# Reading the interface between a minibinder and an ArsR-type protein

The target is an HTH arsR-type domain-containing protein from Alphaproteobacteria, and the sequence used here may be just one domain of it.

Target sequence: MMQDASPMVLAANAQKASRLLKLMASEQRLMILCKLSGGEQSAGELTELVGLSQGAASQHLQKMKAEGLVDTRRDAQTIYYRLADDAARQVIDLLCNIYGK

Its binding site is largely helical and hydrophobic, bringing together stretches from both ends of the chain. The binder is a 90-residue minibinder with three helices.

Starting binder sequence: SDEEERGRLILELAVLFVVMKLTIREMLAQIEEGEDTEENRRIRRILRRFRRELQRLKNEFKDNADDREELRRIRRKLRRFIRRFFREFN

Here is the predicted structure of the unmutated complex.
């Protein structure tokens, strides 16, 4: 029983590694994820952070939301983004530890 | 450039360390849900050994992240670790 479940766990996590590498290999998405590691941010704040047009920043945010890396909440007219993926959070934390100071 | 390569190595290693940590954690959780058999106790001991080895290698990574050649060496060690892990459980 335990032996039969192990290949499924390995396969799922190998797919997660490939997906995370592809998504996080964008400078803009990595900047967004790093900012979100410190707490949720509004869509406007993230747009200013990456220095892109609102449309281009929205494409990055929507891609990460579709992939489950971030999710949203609404407070009145403002949309806030937050980290939603435990693996992504741990990668960002490790990167911050390495690049910190 | 050298700085770009170092950045790519750091990201690759960080992702692989996290994924391997989660893999071992999930497999240990599955063992804890199962019966307390001798085979399951053996598997748990093996997984704990891999977890310790992974943590030691992760510490090397964090301590040597400024050195591109050390990062390449650590990547080779991690790839070997992953191959041994898959051979053990496949």
């Amino acid at each position: 029983m335990m032996q039969d479940a192990s290949p499924m766990v390995l396969a799922a996590n190998a797919q997660k590694a490939s997906r995370l590498l592809k998504l996080m290999a964008s400078e803009q998405r990595l900047m967004i994820l790093c900012k979100l590691s410190g707490g949720e941010q509004s869509a406007g704040e993230l747009t200013e952070l990456v220095g892109l047009s609102q449309g281009a920043a929205s494409q990055h945010l929507q891609k990460m939301k579709a992939e489950g890396l971030v999710d949203t909440r609404r407070d009145a007219q403002t949309i806030y983004y937050r980290l939603a993926d435990d693996a992504a959070r741990q990668v960002i934390d490790l990167l911050c530890n390495i690049y910190g100071k | 450039s050298d700085e770009e390569e170092r950045g790519r190595l750091i990201l690759e290693l960080a992702v692989l360390f996290v994924v391997m940590k989660l893999t071992i954690r999930e497999m240990l959780a599955q063992i804890e849900e199962g019966e307390d058999t001798e085979e399951n106790r053996r598997i748990r001991r093996i997984l704990r050994r891999f977890r310790r080895e992974l943590q030691r290698l992760k510490n090397e990574f964090k301590d040597n992240a400024d050195d591109r050649e050390e990062l390449r060496r650590i990547r080779r060690k991690l790839r070997r670790f992953i191959r041994r892990f898959f051979r053990e459980f496949n």

The binder's first helix initially supplies most of the interface, running from the target's Tyr99 past Val91 and Asn13 to Met2. All structures and effects on binding described here are computed predictions, not measurements. Each mutant is made from, and compared with, the best design so far, called the template.

## L11F and N40A

What do L11F and N40A do to complex formation with the target?

Complex formation is predicted to be disfavoured, so the starting design remains the template. In helix 1, the binder's Leu11 rests against the target's Met24 and Ala25. Phenylalanine keeps these neighbours and adds Leu21, so lost contact does not explain the result. Binder position 40, in helix 2, has no lasting contact either way, and neither change can be blamed alone.

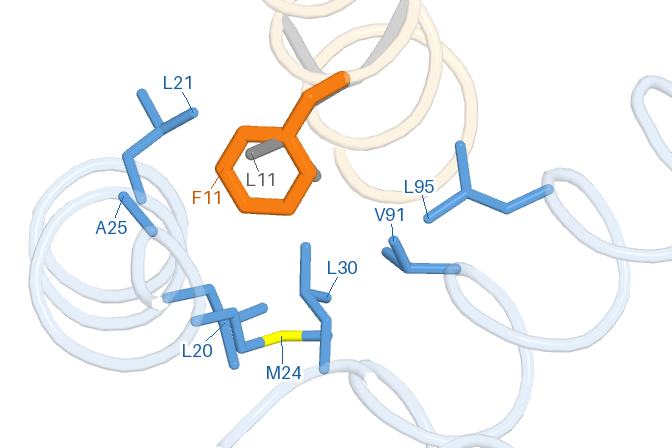
L11F, with the old side chain gray, the new one orange, and target residues including Leu21, Met24 and Ala25 blue. Throughout, dashed lines are the polar contacts of just the one model drawn; the text goes by what most predictions agree on, which may be fewer bonds.

## V15W and N90W

Do V15W and N90W raise binding?

They don't; predicted binding falls sharply, and the template stays. The binder's Val15, in helix 1, nestles among the target's Ala17, Leu20, Leu21 and Val91, while its terminal Asn90 only grazes the target's Pro7 and Leu10. The mutant cannot be placed reliably on the target. Crowding at position 15 is a plausible cause, though the changes are not separated.

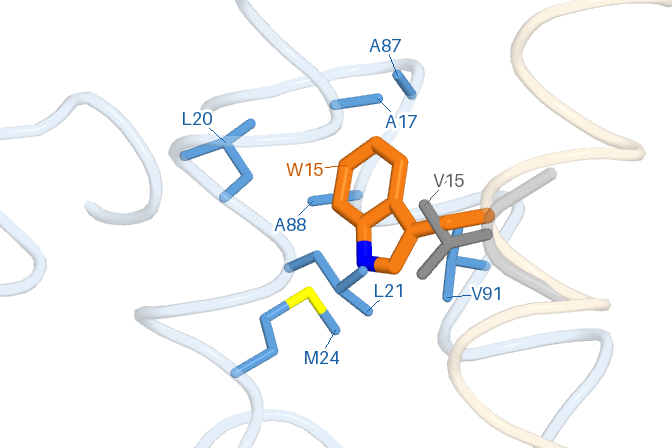
V15W among the target's Ala17, Leu20, Leu21 and Val91.

## G7F and K62I

The mutant with G7F and K62I binds about as well as the template: true or false?

False; it is predicted to bind better and becomes the template. The binder's Gly7, in helix 1, scarcely reaches the target's Tyr99, whereas phenylalanine lies against both that ring and the target's Leu30. In helix 2, isoleucine takes over Lys62's contact with the target's Leu94, giving it a fully nonpolar partner. Either change, or both, could supply the gain.

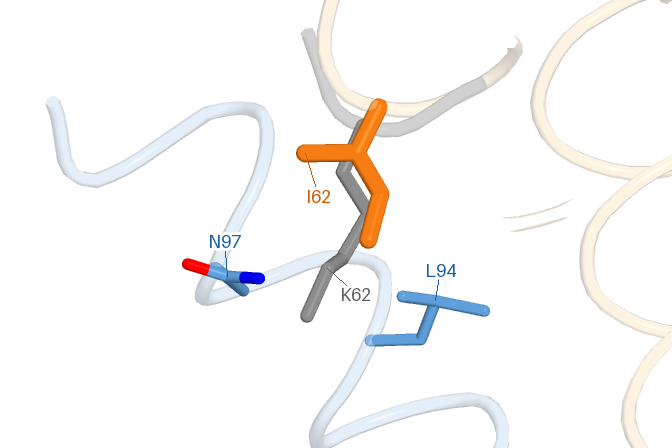
K62I beside the target's Leu94 and Asn97.

## V18F

Does the V18F mutant bind more tightly or more loosely than the template?

Far more loosely, according to the prediction, and it is discarded. The binder's Val18, midway along helix 1, fits against the target's Ala87, Gln90 and Val91. With phenylalanine, no dependable arrangement of the complex emerges, suggesting that the helices lie too close here to admit a ring.

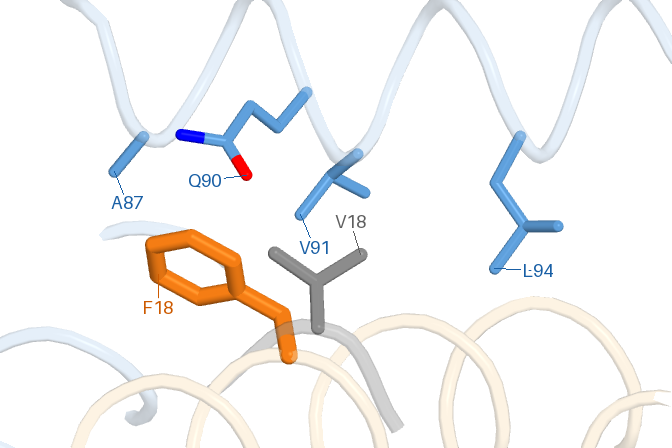
V18F facing the target's Ala87, Gln90 and Val91.

## R6W and N90F

How does complex formation respond to R6W and N90F?

It is predicted to be strongly disfavoured, and neither change is kept. In helix 1, tryptophan presses on the target's Tyr99, which the binder's Arg6 only brushes. At the binder's tail, phenylalanine extends Asn90's contact with the target's Leu10 to nearby Ser6 and Pro7. However, the binder's Ile10 loses Tyr99 and its Phe85 loses Leu10, so the new rings may displace existing packing.

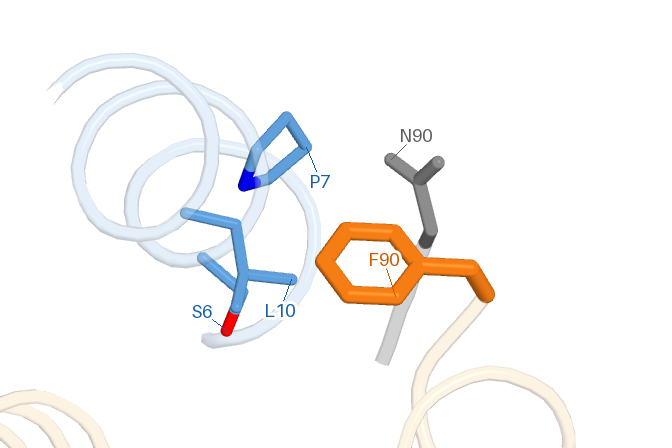
N90F near the target's Ser6, Pro7 and Leu10.

## F85L

Does F85L raise binding?

It does in the prediction, and Leu85 joins the template. At this helix 3 position, both phenylalanine and leucine touch the target's Leu10. The smaller side chain may settle more comfortably, but the contacts alone do not explain the gain.

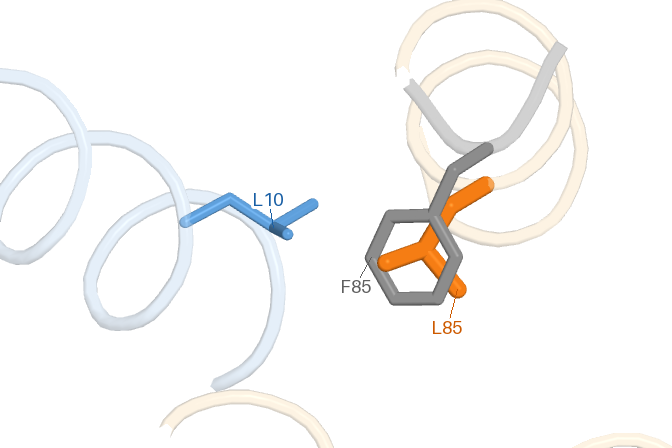
F85L next to the target's Leu10.

## A14W and V19I

Is it true that the mutant with A14W and V19I binds about as well as the template?

No; it is predicted to bind far worse, and the template stands. Along helix 1, the binder's Ala14 meets the target's Leu94, and its Val19 meets the target's Asn13 and Ala17. The mutant has no trustworthy bound position. The leap from alanine to tryptophan seems the likelier disruption, although isoleucine may contribute.

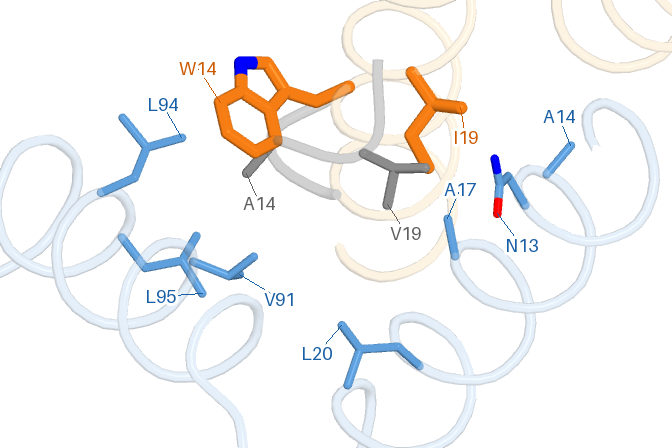
A14W and V19I with the target's Asn13, Ala17, Leu94 and Leu95.

## R25E

Would you expect the R25E mutant to bind more tightly or more loosely?

Neither; predicted binding is about the same, and the template keeps Arg25. This helix 1 arginine forms a salt bridge with the target's Asp86 in the starting design, but in the template it merely skims the target's Gln90. Glutamate makes no persistent contact. Such a marginal role may be why reversing the charge matters little.

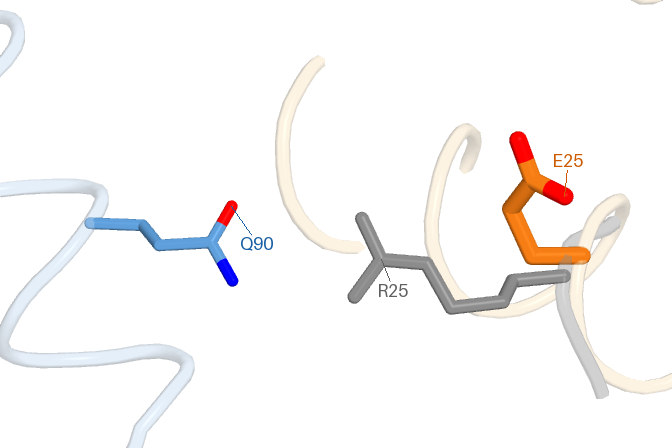
R25E near the target's Gln90.

## F7E and L11I

What is the effect of F7E and L11I on complex formation?

It is predicted to be disfavoured, so both changes are dropped. Glutamate gives up the binder's Phe7 packing against the target's Leu30 and Tyr99, retaining only a faint touch on the tyrosine. The binder's Leu11 covers the target's Leu21, Met24 and Ala25, whereas isoleucine meets Leu30 instead. Although the binder's Ala14 gains the target's Leu95, a charge beside a nonpolar patch or the altered branching could be costly.

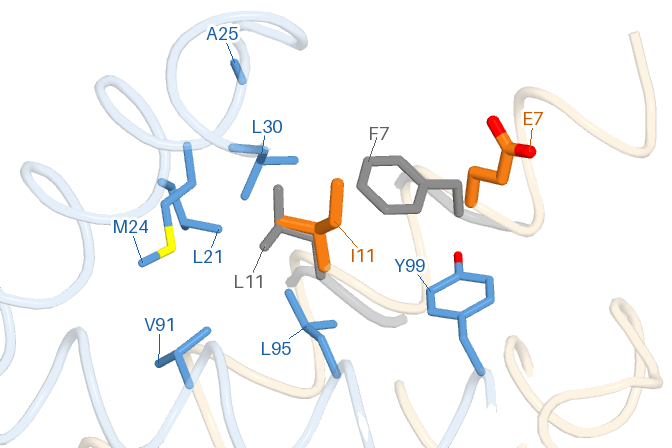
F7E and L11I with the target's Leu21, Met24, Ala25, Leu30 and Tyr99.

## F7G and L85F

Do F7G and L85F improve binding?

They don't; they lower predicted binding, and the template is unchanged. Glycine loses the target's Leu30 and most contact with its Tyr99, while binder position 85 still meets the target's Leu10. The binder's Leu11 also loses the target's Leu21, and its Ala14 gains the target's Leu95. Since F85L helps by itself, reversing it could explain the decline without any cost from glycine.

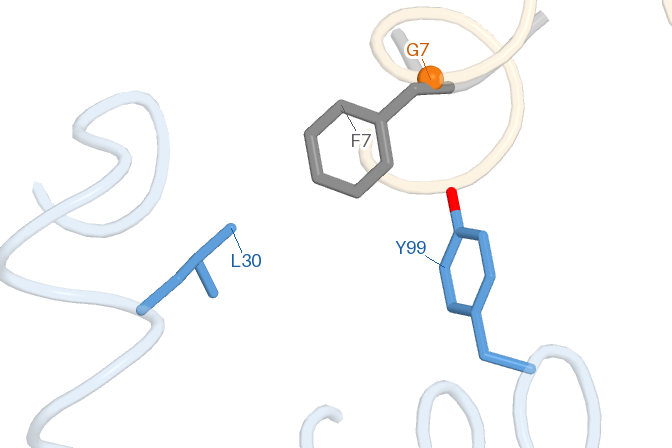
F7G opposite the target's Leu30 and Tyr99.

## V19L and F89L

True or false: V19L and F89L together leave binding about equal to the template's?

False; the mutant is predicted to bind worse and is set aside. Leucine at binder position 19 keeps the target's Ala17 but trades Asn13 for Lys16. In helix 3, replacing Phe89 exchanges packing against the target's Met2 for glancing contact with its Gln3 and Ser6. The binder's Met27 gains Ser6, but its Thr23 and Leu85 lose packing with the target's Asn13 and Leu10, respectively. Either change might unsettle this region.

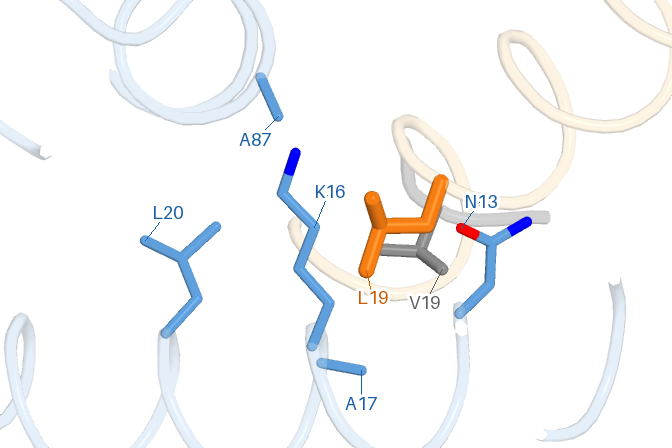
V19L beside the target's Asn13, Lys16 and Ala17.

## V18F and T23L

Is binding tighter or looser with V18F and T23L?

It is predicted to be much looser, and neither change carries forward. In the template, Val18 sits against the target's Ala87, Gln90 and Val91, and Thr23 hydrogen-bonds to the target's Asn13. The mutant's placement is too uncertain to assign contacts. V18F alone has a similar effect, so this says little about T23L.

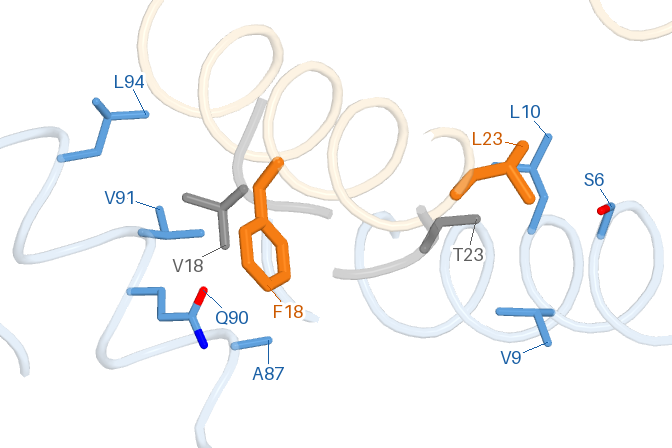
V18F and T23L with the target's Val9, Leu10, Ala87, Gln90 and Val91.

## F7A and E26Q

What happens to complex formation with F7A and E26Q?

It is predicted to be essentially unaffected, and the template is retained. Alanine surrenders the ring's packing against the target's Leu30 and Tyr99. Further along helix 1, glutamine preserves Glu26's contact with the target's Val9 and hydrogen bond to its Asn13. The binder's Ile43 shifts from the target's Met2 to Gln3. Neither the ring nor the charge appears essential, unless the changes offset each other.

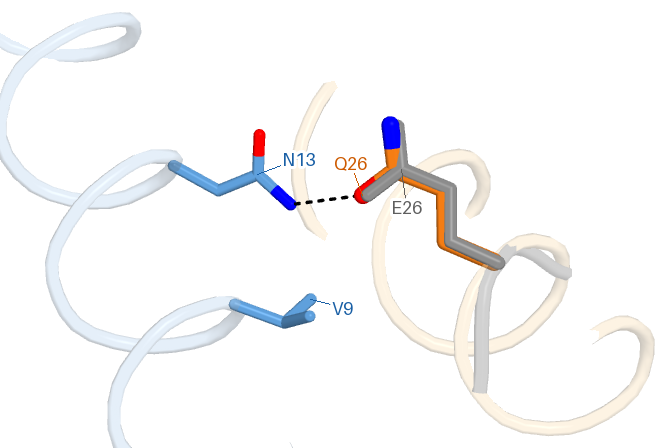
E26Q alongside the target's Val9 and Asn13.

## V15F

Does V15F strengthen binding?

It doesn't; modelled binding drops steeply, and the binder keeps Val15. Phenylalanine retains valine's contacts with the target's Ala17, Leu20 and Val91 and adds Leu21 and Met24. Yet the binder's Leu11, Thr23 and Ile43 lose packing with the target's Met24, Asn13 and Met2, respectively. As with tryptophan here, the bulk may wedge the partners out of alignment.

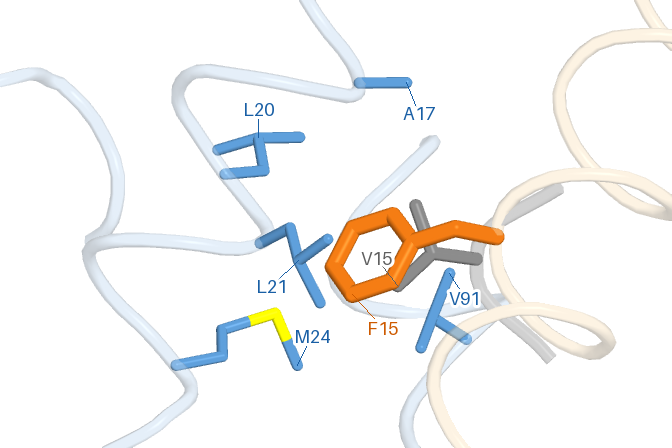
V15F amid the target's Ala17, Leu20, Leu21, Met24 and Val91.

## T23L

The T23L mutant and the template bind about equally: true or false?

False; the mutant is predicted to bind worse, so Thr23 stays in helix 1. Leucine still touches the target's Asn13 but has no hydroxyl to hydrogen-bond with its amide, which probably contributes to the loss. The binder's Leu85 also parts from the target's Leu10.

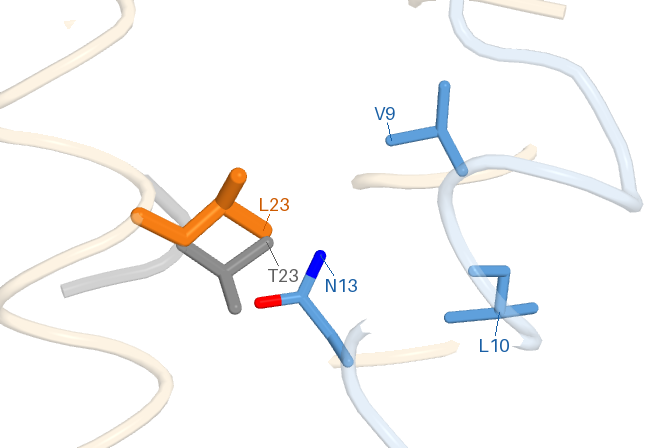
T23L near the target's Val9, Leu10 and Asn13.

## M27L and Q30M

Would you say M27L and Q30M make binding tighter or looser?

Tighter, by prediction, and both enter the template. Late in helix 1, the binder's Met27 touches the target's Leu10, whereas leucine engages its Met2, Ser6 and Val9. The binder's Gln30 hardly reaches the target's Ala5 and Val9, while methionine settles against Met2 and Ala5. Better nonpolar coverage of the target's first helix may explain the gain, though neither change is isolated.

Elsewhere, the binder's Phe89 gains a backbone hydrogen bond to the target's Ser6, its Asn90 takes over from Leu85 against the target's Leu10, and its Leu11 loses the target's Leu21.

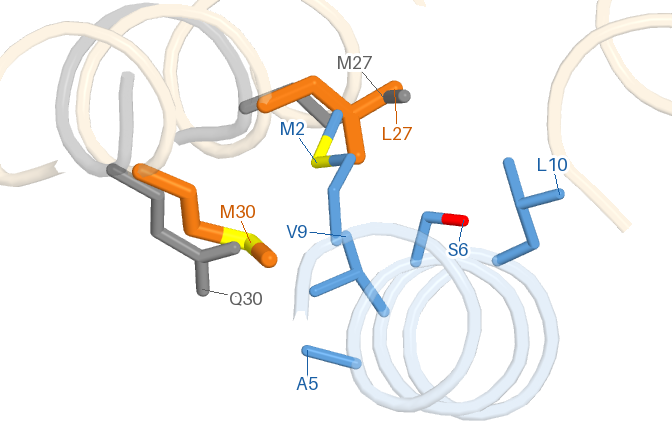
M27L and Q30M with the target's Met2, Ala5, Ser6, Val9 and Leu10.

## F17I

How does F17I affect complex formation?

It is predicted to make little difference, and the template keeps Phe17. Neither side chain at this helix 1 position maintains contact with the target, which probably explains the tolerance. The binder's Leu22 switches from the target's Ala87 to Lys16.

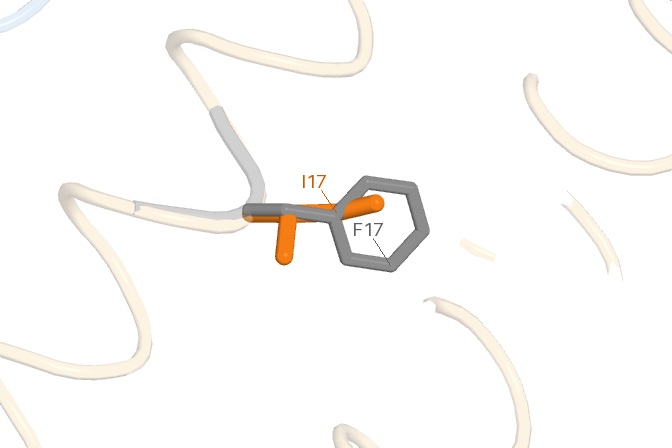
F17I, with no target residue close enough to be drawn.

## L27V

Does L27V increase binding?

It doesn't; predicted binding decreases, and the binder keeps Leu27. Valine retains the target's Val9 but loses its Met2 and Ser6. The binder's Phe89 also loses the backbone hydrogen bond to Ser6, and its Asn90 leaves the target's Leu10. Valine seems too short to span this patch.

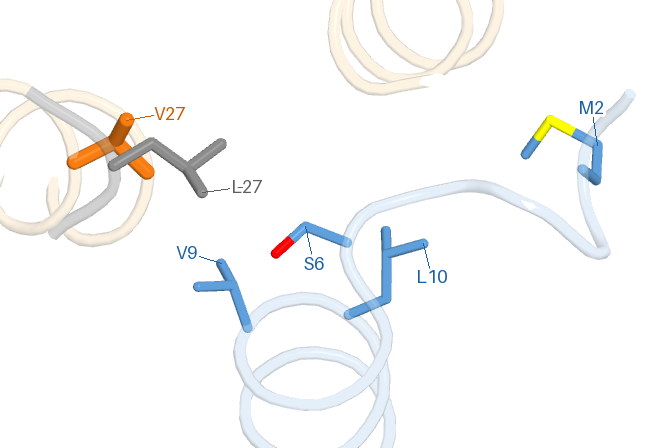
L27V facing the target's Met2, Ser6, Val9 and Leu10.

## The resulting design

The best design carries G7F, M27L, Q30M, K62I and F85L. It is predicted to bind far better than the starting design, with a confidently modelled interface.

Final binder sequence: SDEEERFRLILELAVLFVVMKLTIRELLAMIEEGEDTEENRRIRRILRRFRRELQRLKNEFIDNADDREELRRIRRKLRRFIRRLFREFN

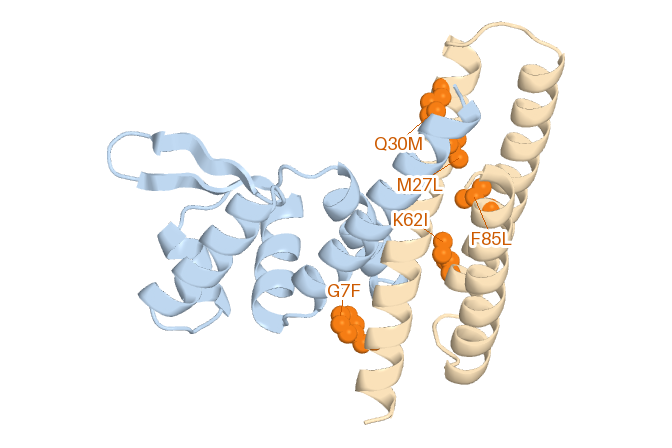
The whole final complex, with the target pale blue, the binder pale orange, and side chains that differ from the start as orange spheres.

## What this target wants from a binder

The predictions favour a first helix with a compact nonpolar face: Leu11, Ala14, Val15, Val18 and Val19. Aromatic bulk is strongly disfavoured at binder positions 15 and 18. Replacements at 11, 14 and 19 also fare poorly, though they appear only in paired changes. The target's Asn13 appears to want hydrogen-bonding partners, supplied by the binder's Thr23 and by glutamate or glutamine at 26.

Around this centre, the predictions favour leucine at binder position 27 together with methionine at 30, and leucine over phenylalanine at 85. The binder's Phe7 and Ile62 help as a pair, although the ring may be dispensable, while positions 17 and 25 tolerate the changes tried. The predictions argue against shortening Leu27, removing Thr23's hydroxyl, or adding large rings at 6 and 90 together, since extra local contact can come at the expense of fit elsewhere.